Q: How does an antibody grip a mostly helical surface where acidic side chains lie among aromatic and aliphatic ones? The target is a DUF3791 domain-containing protein from Bacteroidales.

Target sequence: MNFEQLCFTTFCVGSLADALKMSAGKVYGMLRSSGILTEYLLPGYEVLHTFSKEYIVDDLISYMKEKGVLE

Starting Fv: VH: QVQLVQSGAEVKKPGASVKVSCKASGYTFLLFLINWVRQATGQGLEWMGWIRPLTGSTGYAQKFQGRVTMTRNTSISTAYMELSSLRSEDTAVYYCARLQRYLFQSYLDYWGQGTTVTVSS VL: QSVLTQPPSVSAAPGQKVTISCSGSSSNIGSYGVSWYQQLPGTAPKLLIYDNNKRPSGIPDRFSGSKSGTSATLGITGLQTGDEADYYCGTRDSSLVNGQVFGGGTKLTVL

This is the structural model for those sequences.
């Protein structure tokens, strides 16, 4: 994970934590355990970071529901 | 300019299957989900399901569960919808559409031209 | 039966105003933004309104949208014969992931 990917991951975790009203640690754990962090967010960085905050937050929430880590 | 170009009209007999293609251009195919929607003649829009092109994951409307399969080929930016065990009531125009989303909003911002599927004996 | 309820038809003369209603529930319109689609005869649906009241580029401001509670309204002013089409509302529903629910459609006739 390079510096840009780390910054983007931190931004996504913080943005999701705010939107879901959860701690950043819990959100990070959900993204990691679902595989979204390692199989989607990190490898997709070059494309995903070009989205607005609003788009990427909704996309990640939707994907968390697909994976069953969110209701 | 975003475009979704679908395969041509199909005529099928009851019990057969049909596979409709949807070729995307003008945007990054991997980033946006594709929804499939059908419309029988003189009827409304009926949502069928979605595919996430990056991962290949799918979700289907309960009505079509077990009969529909949605796939994609990422190398040619093409999504597919296959409907099996066709019946006369499956006669409809089938659309692919790109799912756009914004926090708490989602909508189908670009649509393919439609593929007419006629099921008759 | 459609999840969202629309009148089956509306009509008005050229230059007049028309509104098309869309009624849903707390699980859809009450919770999520509403989109409207125009389907001209023989063509695919086209996005007309999103996020309740926003217009994509190229849609004139005589098309407007609003939402109140579990209901949404499409307004069309300065009616033209080219507006004669079917109009569908759509939105998310809390029971679906990545899906859409639609109204039954409203046929607009310009007389």
């Amino acid at each position: 994970m390079n510096f840009e990917q780390l910054c983007f991951t931190t931004f996504c975790v913080g943005s999701l934590a705010d939107a879901l009203k959860m701690s950043a640690g819990k959100v990070y754990g959900m993204l990691r355990s679902s595989g979204i962090l390692t199989e989607y967010l990190l490898p997709g960085y070059e494309v995903l970071h070009t989205f607005s905050k609003e788009y990427i937050v909704d996309d990640l929430i939707s994907y968390m529901k697909e994976k069953g880590v969110l209701e | 300019q975003v475009q979704l170009v679908q395969s041509g009209a199909e005529v099928k007999k009851p019990g057969a299957s049909v596979k409709v293609s949807c070729k995307a251009s003008g945007y990054t195919f991997l980033l946006f989900l594709i929804n499939w929607v059908r419309q029988a003649t003189g009827q409304g829009l009926e949502w069928m399901g979605w595919i996430r092109p990056l991962t290949g994951s799918t979700g289907y409307a309960q009505k079509f569960q077990g009969r529909v399969t949605m796939t994609r080929n990422t190398s040619i930016s093409t999504a597919y919808m296959e409907l099996s065990s066709l019946r006369s009531e499956d006669t409809a125009v089938y659309y692919c559409a790109r799912l756009q989303r914004y926090l708490f909003q989602s909508y189908l911002d670009y649509w393919g031209q439609g593929t007419t599927v006629t099921v008759s004996s | 039966q459609s999840v969202l309820t629309q009148p089956p038809s509306v009509s008005a003369a050229p230059g007049q105003k028309v509104t098309i209603s869309c009624s849903g529930s707390s699980s859809n319109i009450g919770s999520y933004g509403v989109s409207w689609y125009q389907q001209l005869p023989g063509t695919a649906p086209k996005l007309l309104i999103y996020d309740n009241n926003k217009r994509p580029s190229g849609i004139p401001d005589r098309f407007s949208g609003s939402k109140s509670g579990t209901s949404a309204t499409l307004g069309i002013t300065g009616l033209q014969t080219g507006d004669e089409a079917d109009y569908y509302c759509g939105t998310r529903d809390s029971s679906l992931v990545n899906g859409q629910v639609f109204g039954g459609g409203t046929k607009l006739t310009v007389l």

A: It has to cover nonpolar surface without leaving buried charges unpaired. Every structure here is computed, and every outcome is a prediction, not a measurement. Numbering is sequential along each chain; binder residues carry VH or VL, and the rest are the target's.

Q: For the first trial, how does VH L31Q + VH L54A + VL R92K affect affinity?

A: Predicted affinity falls sharply. In the starting design, our incumbent, VH L31 rests on V47 and F51, VH L54 on Y40, and VL R92 pairs with D58. The variant has no reliable pose, so lost nonpolar contact is only a possible cause.

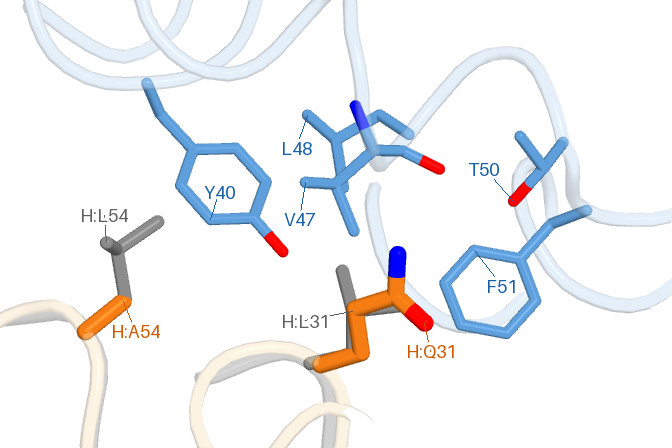
VH L31Q and VH L54A overlaid on the earlier pose near Y40, V47 and F51, with old side chains gray, new ones orange and target residues blue. Dashes in these pictures mark polar contacts in a single prediction; some don't hold up in repeat predictions, and the text doesn't count them.

Q: Is VH L31I + VH Q100H a gain, a loss or neutral?

A: A predicted loss. Isoleucine branches closer to the backbone than the leucine against V47 and F51, and histidine replaces a glutamine touching Y55. Their new contacts are too uncertain to explain the result.

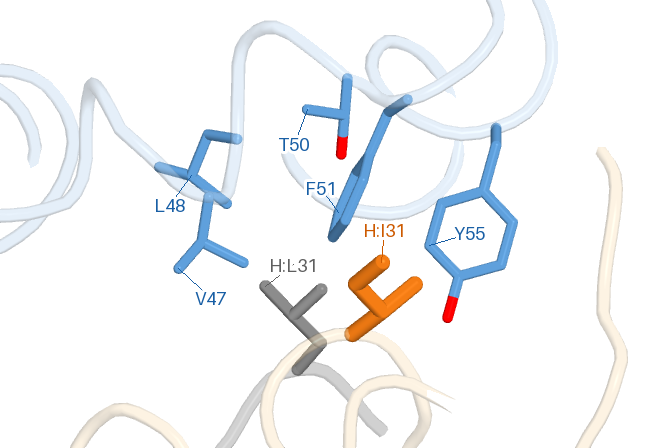
VH L31I beside V47, F51 and Y55.

Q: True or false: VH F32L + VH S57T binds less well than the incumbent.

A: True, as modelled. Removing the ring against F51 and Y55 may hurt, as may disturbing serine's hydrogen bond to E66, but the variant cannot be placed confidently.

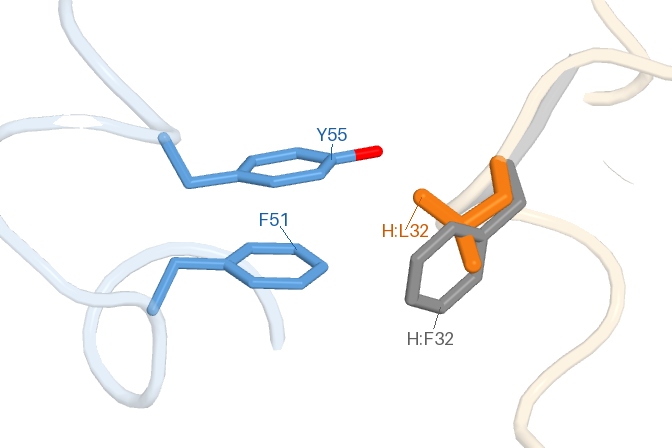
VH F32L overlaid on the earlier pose by F51 and Y55.

Q: Characterise the outcome of VH L54F + VH T55V + VH S57T.

A: Greatly improved predicted binding, making this the incumbent. Where leucine touches only Y40, VH F54 also reaches P43, G44 and V47. VH 55 shifts from Y63 to Y40, and VH 57 loses its hydrogen bond to E66. Broader nonpolar coverage plausibly outweighs that loss.

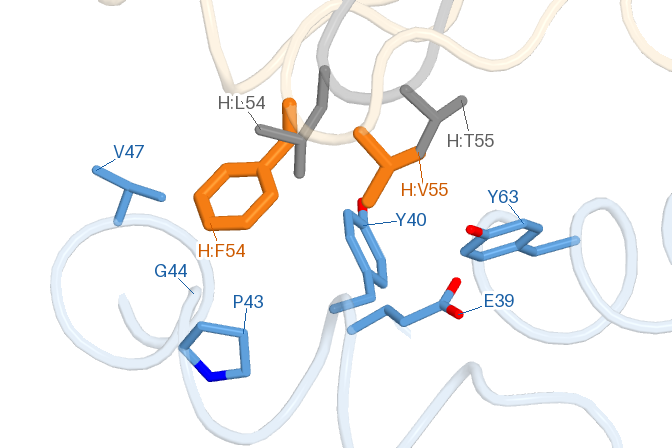
VH L54F and VH T55V with Y40, P43, G44, V47 and Y63.

Q: Is VH F32A + VH L103W a downgrade?

A: Yes, a large predicted downgrade, with no dependable pose. Alanine removes the ring covering F51 and Y55, while tryptophan adds bulk where leucine merely grazes E54. Either could be responsible.

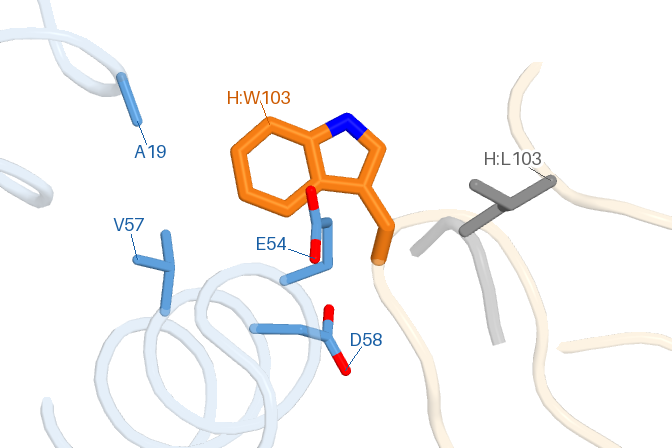
VH L103W near E54, V57 and D58.

Q: Is the effect of VH F54T + VH Q105Y positive, negative or null?

A: Strongly negative in the prediction. Threonine is probably too small to span Y40, P43, G44 and V47, though tyrosine replaces a glutamine brushing D58 and may also interfere. The new arrangement is unresolved.

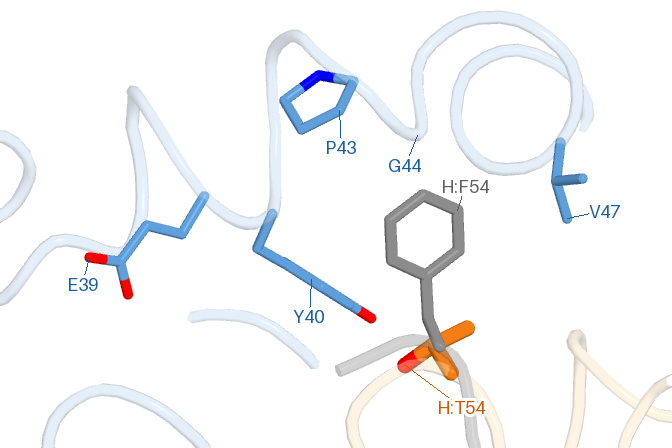
VH F54T with Y40, P43, G44 and V47.

Q: What does VH R52P + VH V55Y + VL R92E do to affinity?

A: Computed affinity drops steeply. In the incumbent, VH R52 hydrogen-bonds to Y40 and forms salt bridges with D59 and E66, VH V55 touches Y40, and VL R92 pairs with D58. No trustworthy pose emerges, but losing two arginines and adding an acid probably suits this acidic surface poorly.

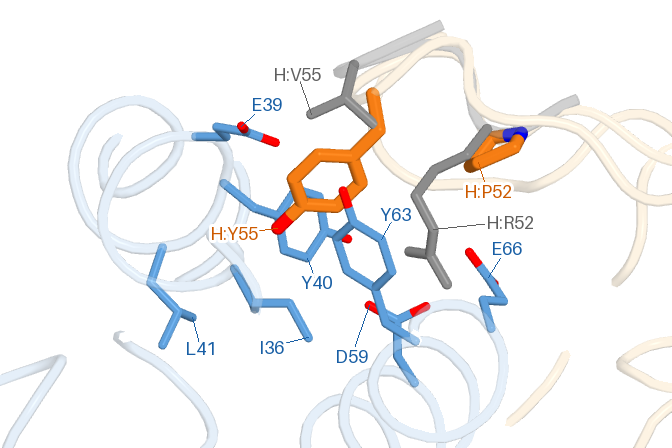
VH R52P and VH V55Y overlaid on the earlier pose near Y40, D59 and E66.

Q: How would you label VH R101K + VH F104G?

A: A loss in predicted binding. Lysine keeps arginine's salt bridges to D58 and D59 and its hydrogen bond to S62, but no longer lies against D59. Glycine gives up phenylalanine's packing on V57 and D58. Thinner contact may explain the decline.

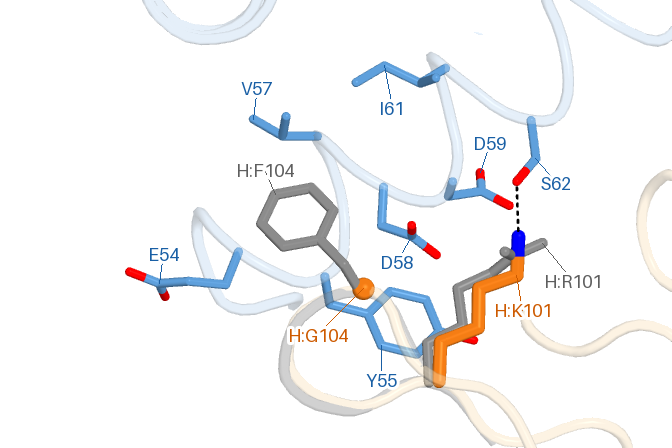
VH R101K and VH F104G around V57, D58, D59 and S62.

Q: True or false: VH R101H + VH F104G weakens binding.

A: False; predicted binding is about level, and the incumbent stays. Histidine lies against Y55, D58 and D59 without arginine's salt bridges, while the backbones of VH L103 and VH G104 gain hydrogen bonds to D58, perhaps compensating. With the same glycine present, histidine fares better than lysine, so charge alone seems not to govern VH 101.

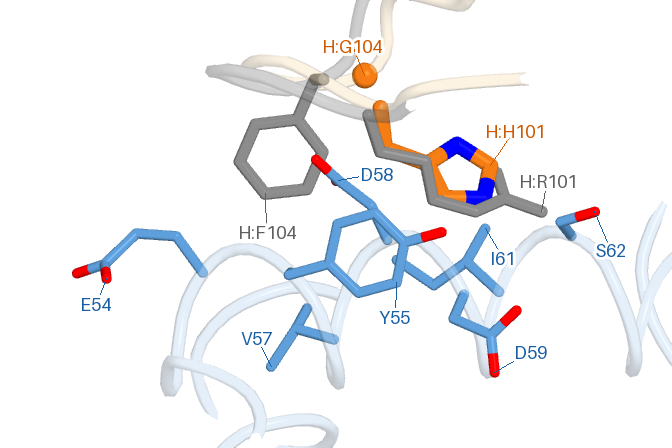
VH R101H and VH F104G around Y55, D58 and D59.

Q: How does VH T57S + VH F104G turn out?

A: Modelled binding improves, and both mutations carry forward. VH 57 only skims Y63 and E66 either way. Side-chain packing at VH 104 gives way to backbone hydrogen bonds from VH L103 and VH G104 to D58, which loses its salt bridges with VH R101 and VL R92. Glycine may let the loop approach that carboxylate.

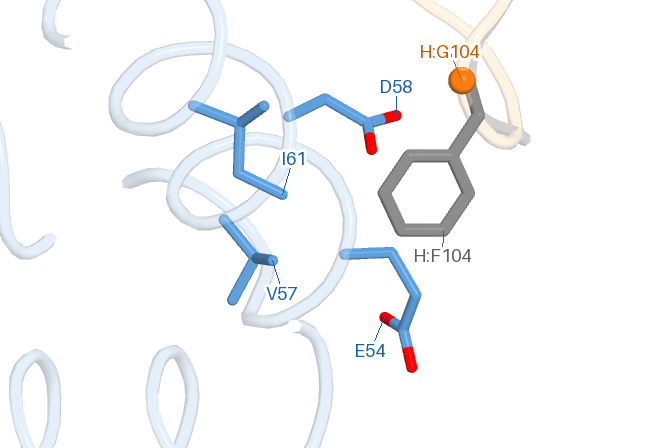
VH F104G beside V57 and D58.

Q: Should VH F54D + VH Y102L count as a downgrade?

A: Yes, a severe one is predicted. Aspartate puts charge where a ring covers Y40, P43 and G44, whereas VH Y102 hardly reaches D58. That casts more suspicion on the aspartate, although the variant's pose is uncertain.

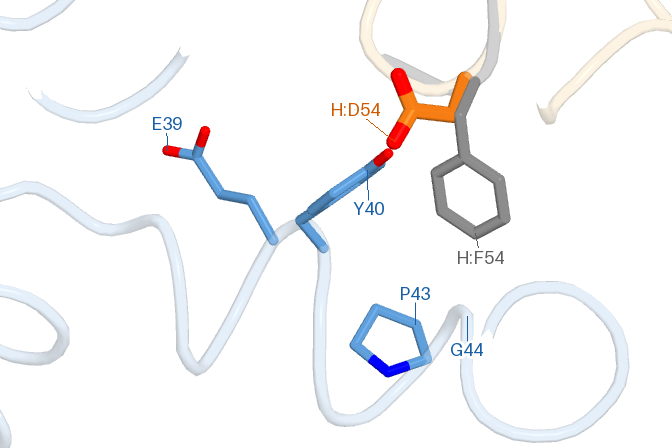
VH F54D overlaid on the earlier pose near E39, Y40, P43 and G44.

Q: Which way, if any, does VH F54W + VH R101Y + VH G104R move affinity?

A: The computed effect is strongly negative. Tryptophan keeps phenylalanine's contacts and hydrogen-bonds to the E39 backbone, tyrosine trades the D59 salt bridge for hydrogen bonds to D59 and S62, and arginine pairs with D58. These contacts do not explain the drop, though hydrogen bonds vanish elsewhere, from VH R52 to Y40 and VL N98 to E66.

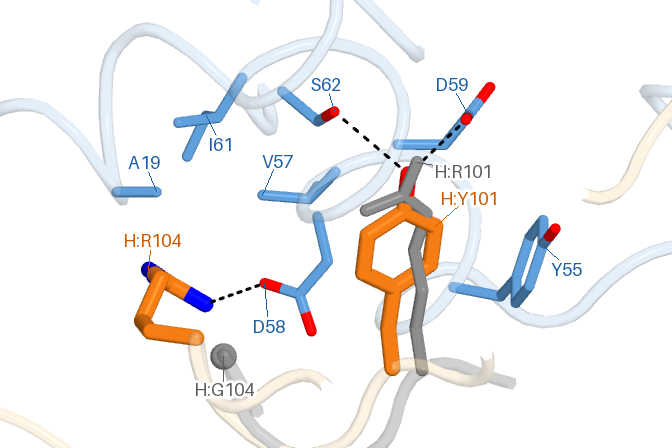
VH R101Y and VH G104R with D58, D59, I61 and S62.

Q: Evaluate VH F54L + VH V55T.

A: Expected affinity decreases greatly. Leucine keeps Y40 but loses P43 and G44, and VH 55 moves from E39 to Y40. Salt bridges to D58 return without rescuing the design, suggesting that nonpolar coverage by this pair matters.

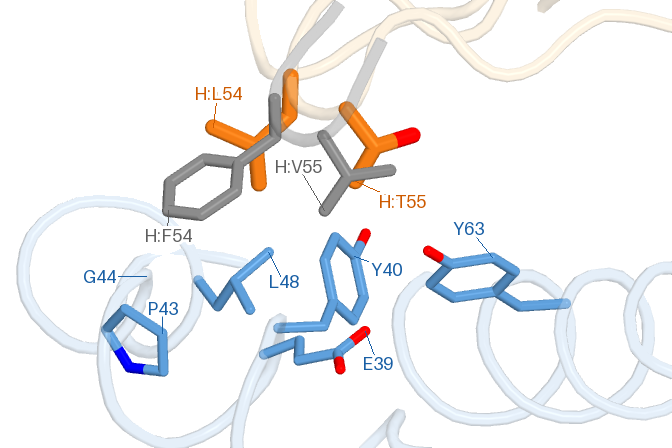
VH F54L and VH V55T with E39, Y40, P43 and G44.

Q: Gain, loss or neutral for VH L31G + VH F32R?

A: A predicted gain, and the new incumbent. Glycine surrenders leucine's contacts with V47, L48 and F51 but makes a backbone hydrogen bond to Y55. Arginine lies against F51 and Y55 as phenylalanine does, plausibly using its long chain and flat tip. Neither mutation can be credited alone.

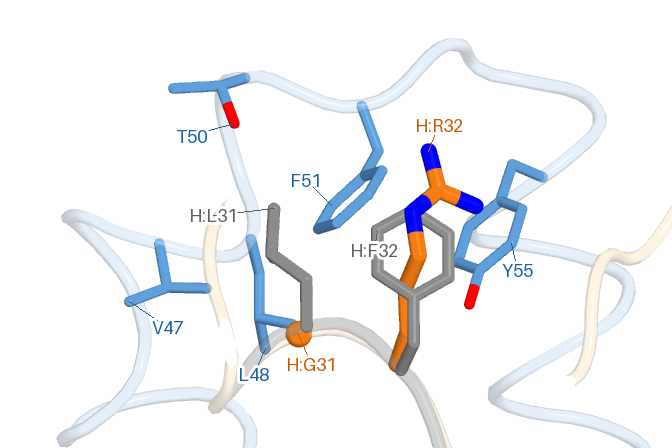
VH L31G and VH F32R near V47, F51 and Y55.

Q: True or false: VH G31V + VH Q100I + VH R101T falls short of the incumbent.

A: True, predicted binding is far weaker. Valine keeps the backbone bond to Y55 and touches F51, but neither VH I100 nor VH T101 holds a lasting contact. Losing arginine's reach across Y55, D58 and D59 is a likely contributor.

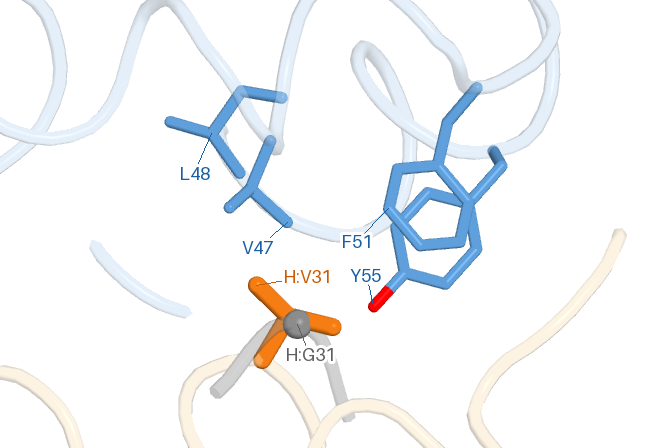
VH G31V beside F51 and Y55.

Q: What is the outcome of VH L33D + VH R52Y + VH S57R?

A: Badly impaired binding is predicted, in a different pose. The VH R52 network with Y40, D59 and E66 disappears. VH Y52 instead meets the S34 backbone and K67, VH D33 pairs with K67, and VH R57 makes only glancing contacts. These appear to be poor substitutes.

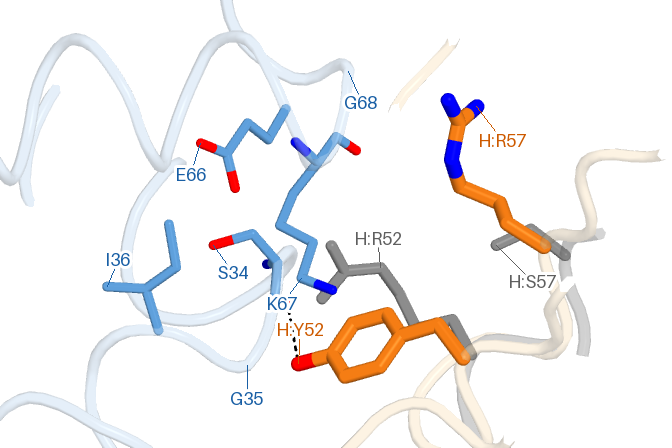
VH R52Y and VH S57R near S34, E66 and K67, with the old binder overlaid on the new pose.

Q: Which design ranks best overall?

A: The one carrying VH L31G + VH F32R + VH L54F + VH T55V + VH F104G. It has a confidently modelled interface and is predicted to bind far better than the start.

Its sequence: VH: QVQLVQSGAEVKKPGASVKVSCKASGYTFLGRLINWVRQATGQGLEWMGWIRPFVGSTGYAQKFQGRVTMTRNTSISTAYMELSSLRSEDTAVYYCARLQRYLGQSYLDYWGQGTTVTVSS VL: QSVLTQPPSVSAAPGQKVTISCSGSSSNIGSYGVSWYQQLPGTAPKLLIYDNNKRPSGIPDRFSGSKSGTSATLGITGLQTGDEADYYCGTRDSSLVNGQVFGGGTKLTVL

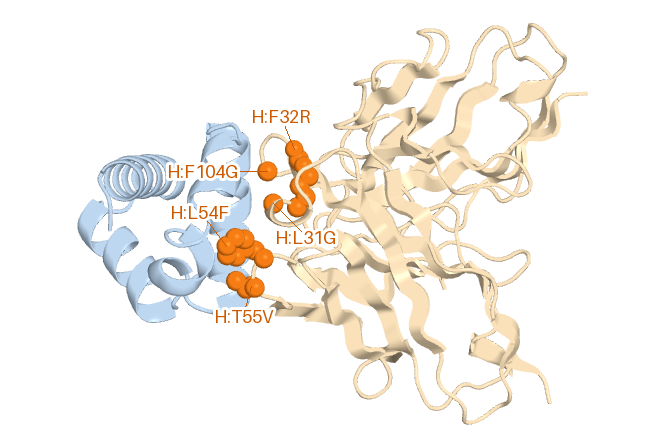
The final complex, with the target pale blue, the binder pale orange and side chains that differ from the start as orange spheres.

Q: What does this target want from a binder?

A: The predictions favor phenylalanine at VH 54 over Y40, P43 and G44, with valine beside it, and arginine at VH 52 linking Y40, D59 and E66. They favor a side chain at VH 32 large enough to cover F51 and Y55, and arginine, or perhaps histidine, at VH 101 against Y55, D58 and D59. Glycines at VH 31 and VH 104 accompany backbone hydrogen bonds to Y55 and D58, while VL N98 bonds to S62 and E66.

Because the mutations come in groups, the cautions are inferences: avoid small or acidic residues at VH 54, shrinking VH 32, replacing VH R52, or adding bulk at several sites just to collect contacts.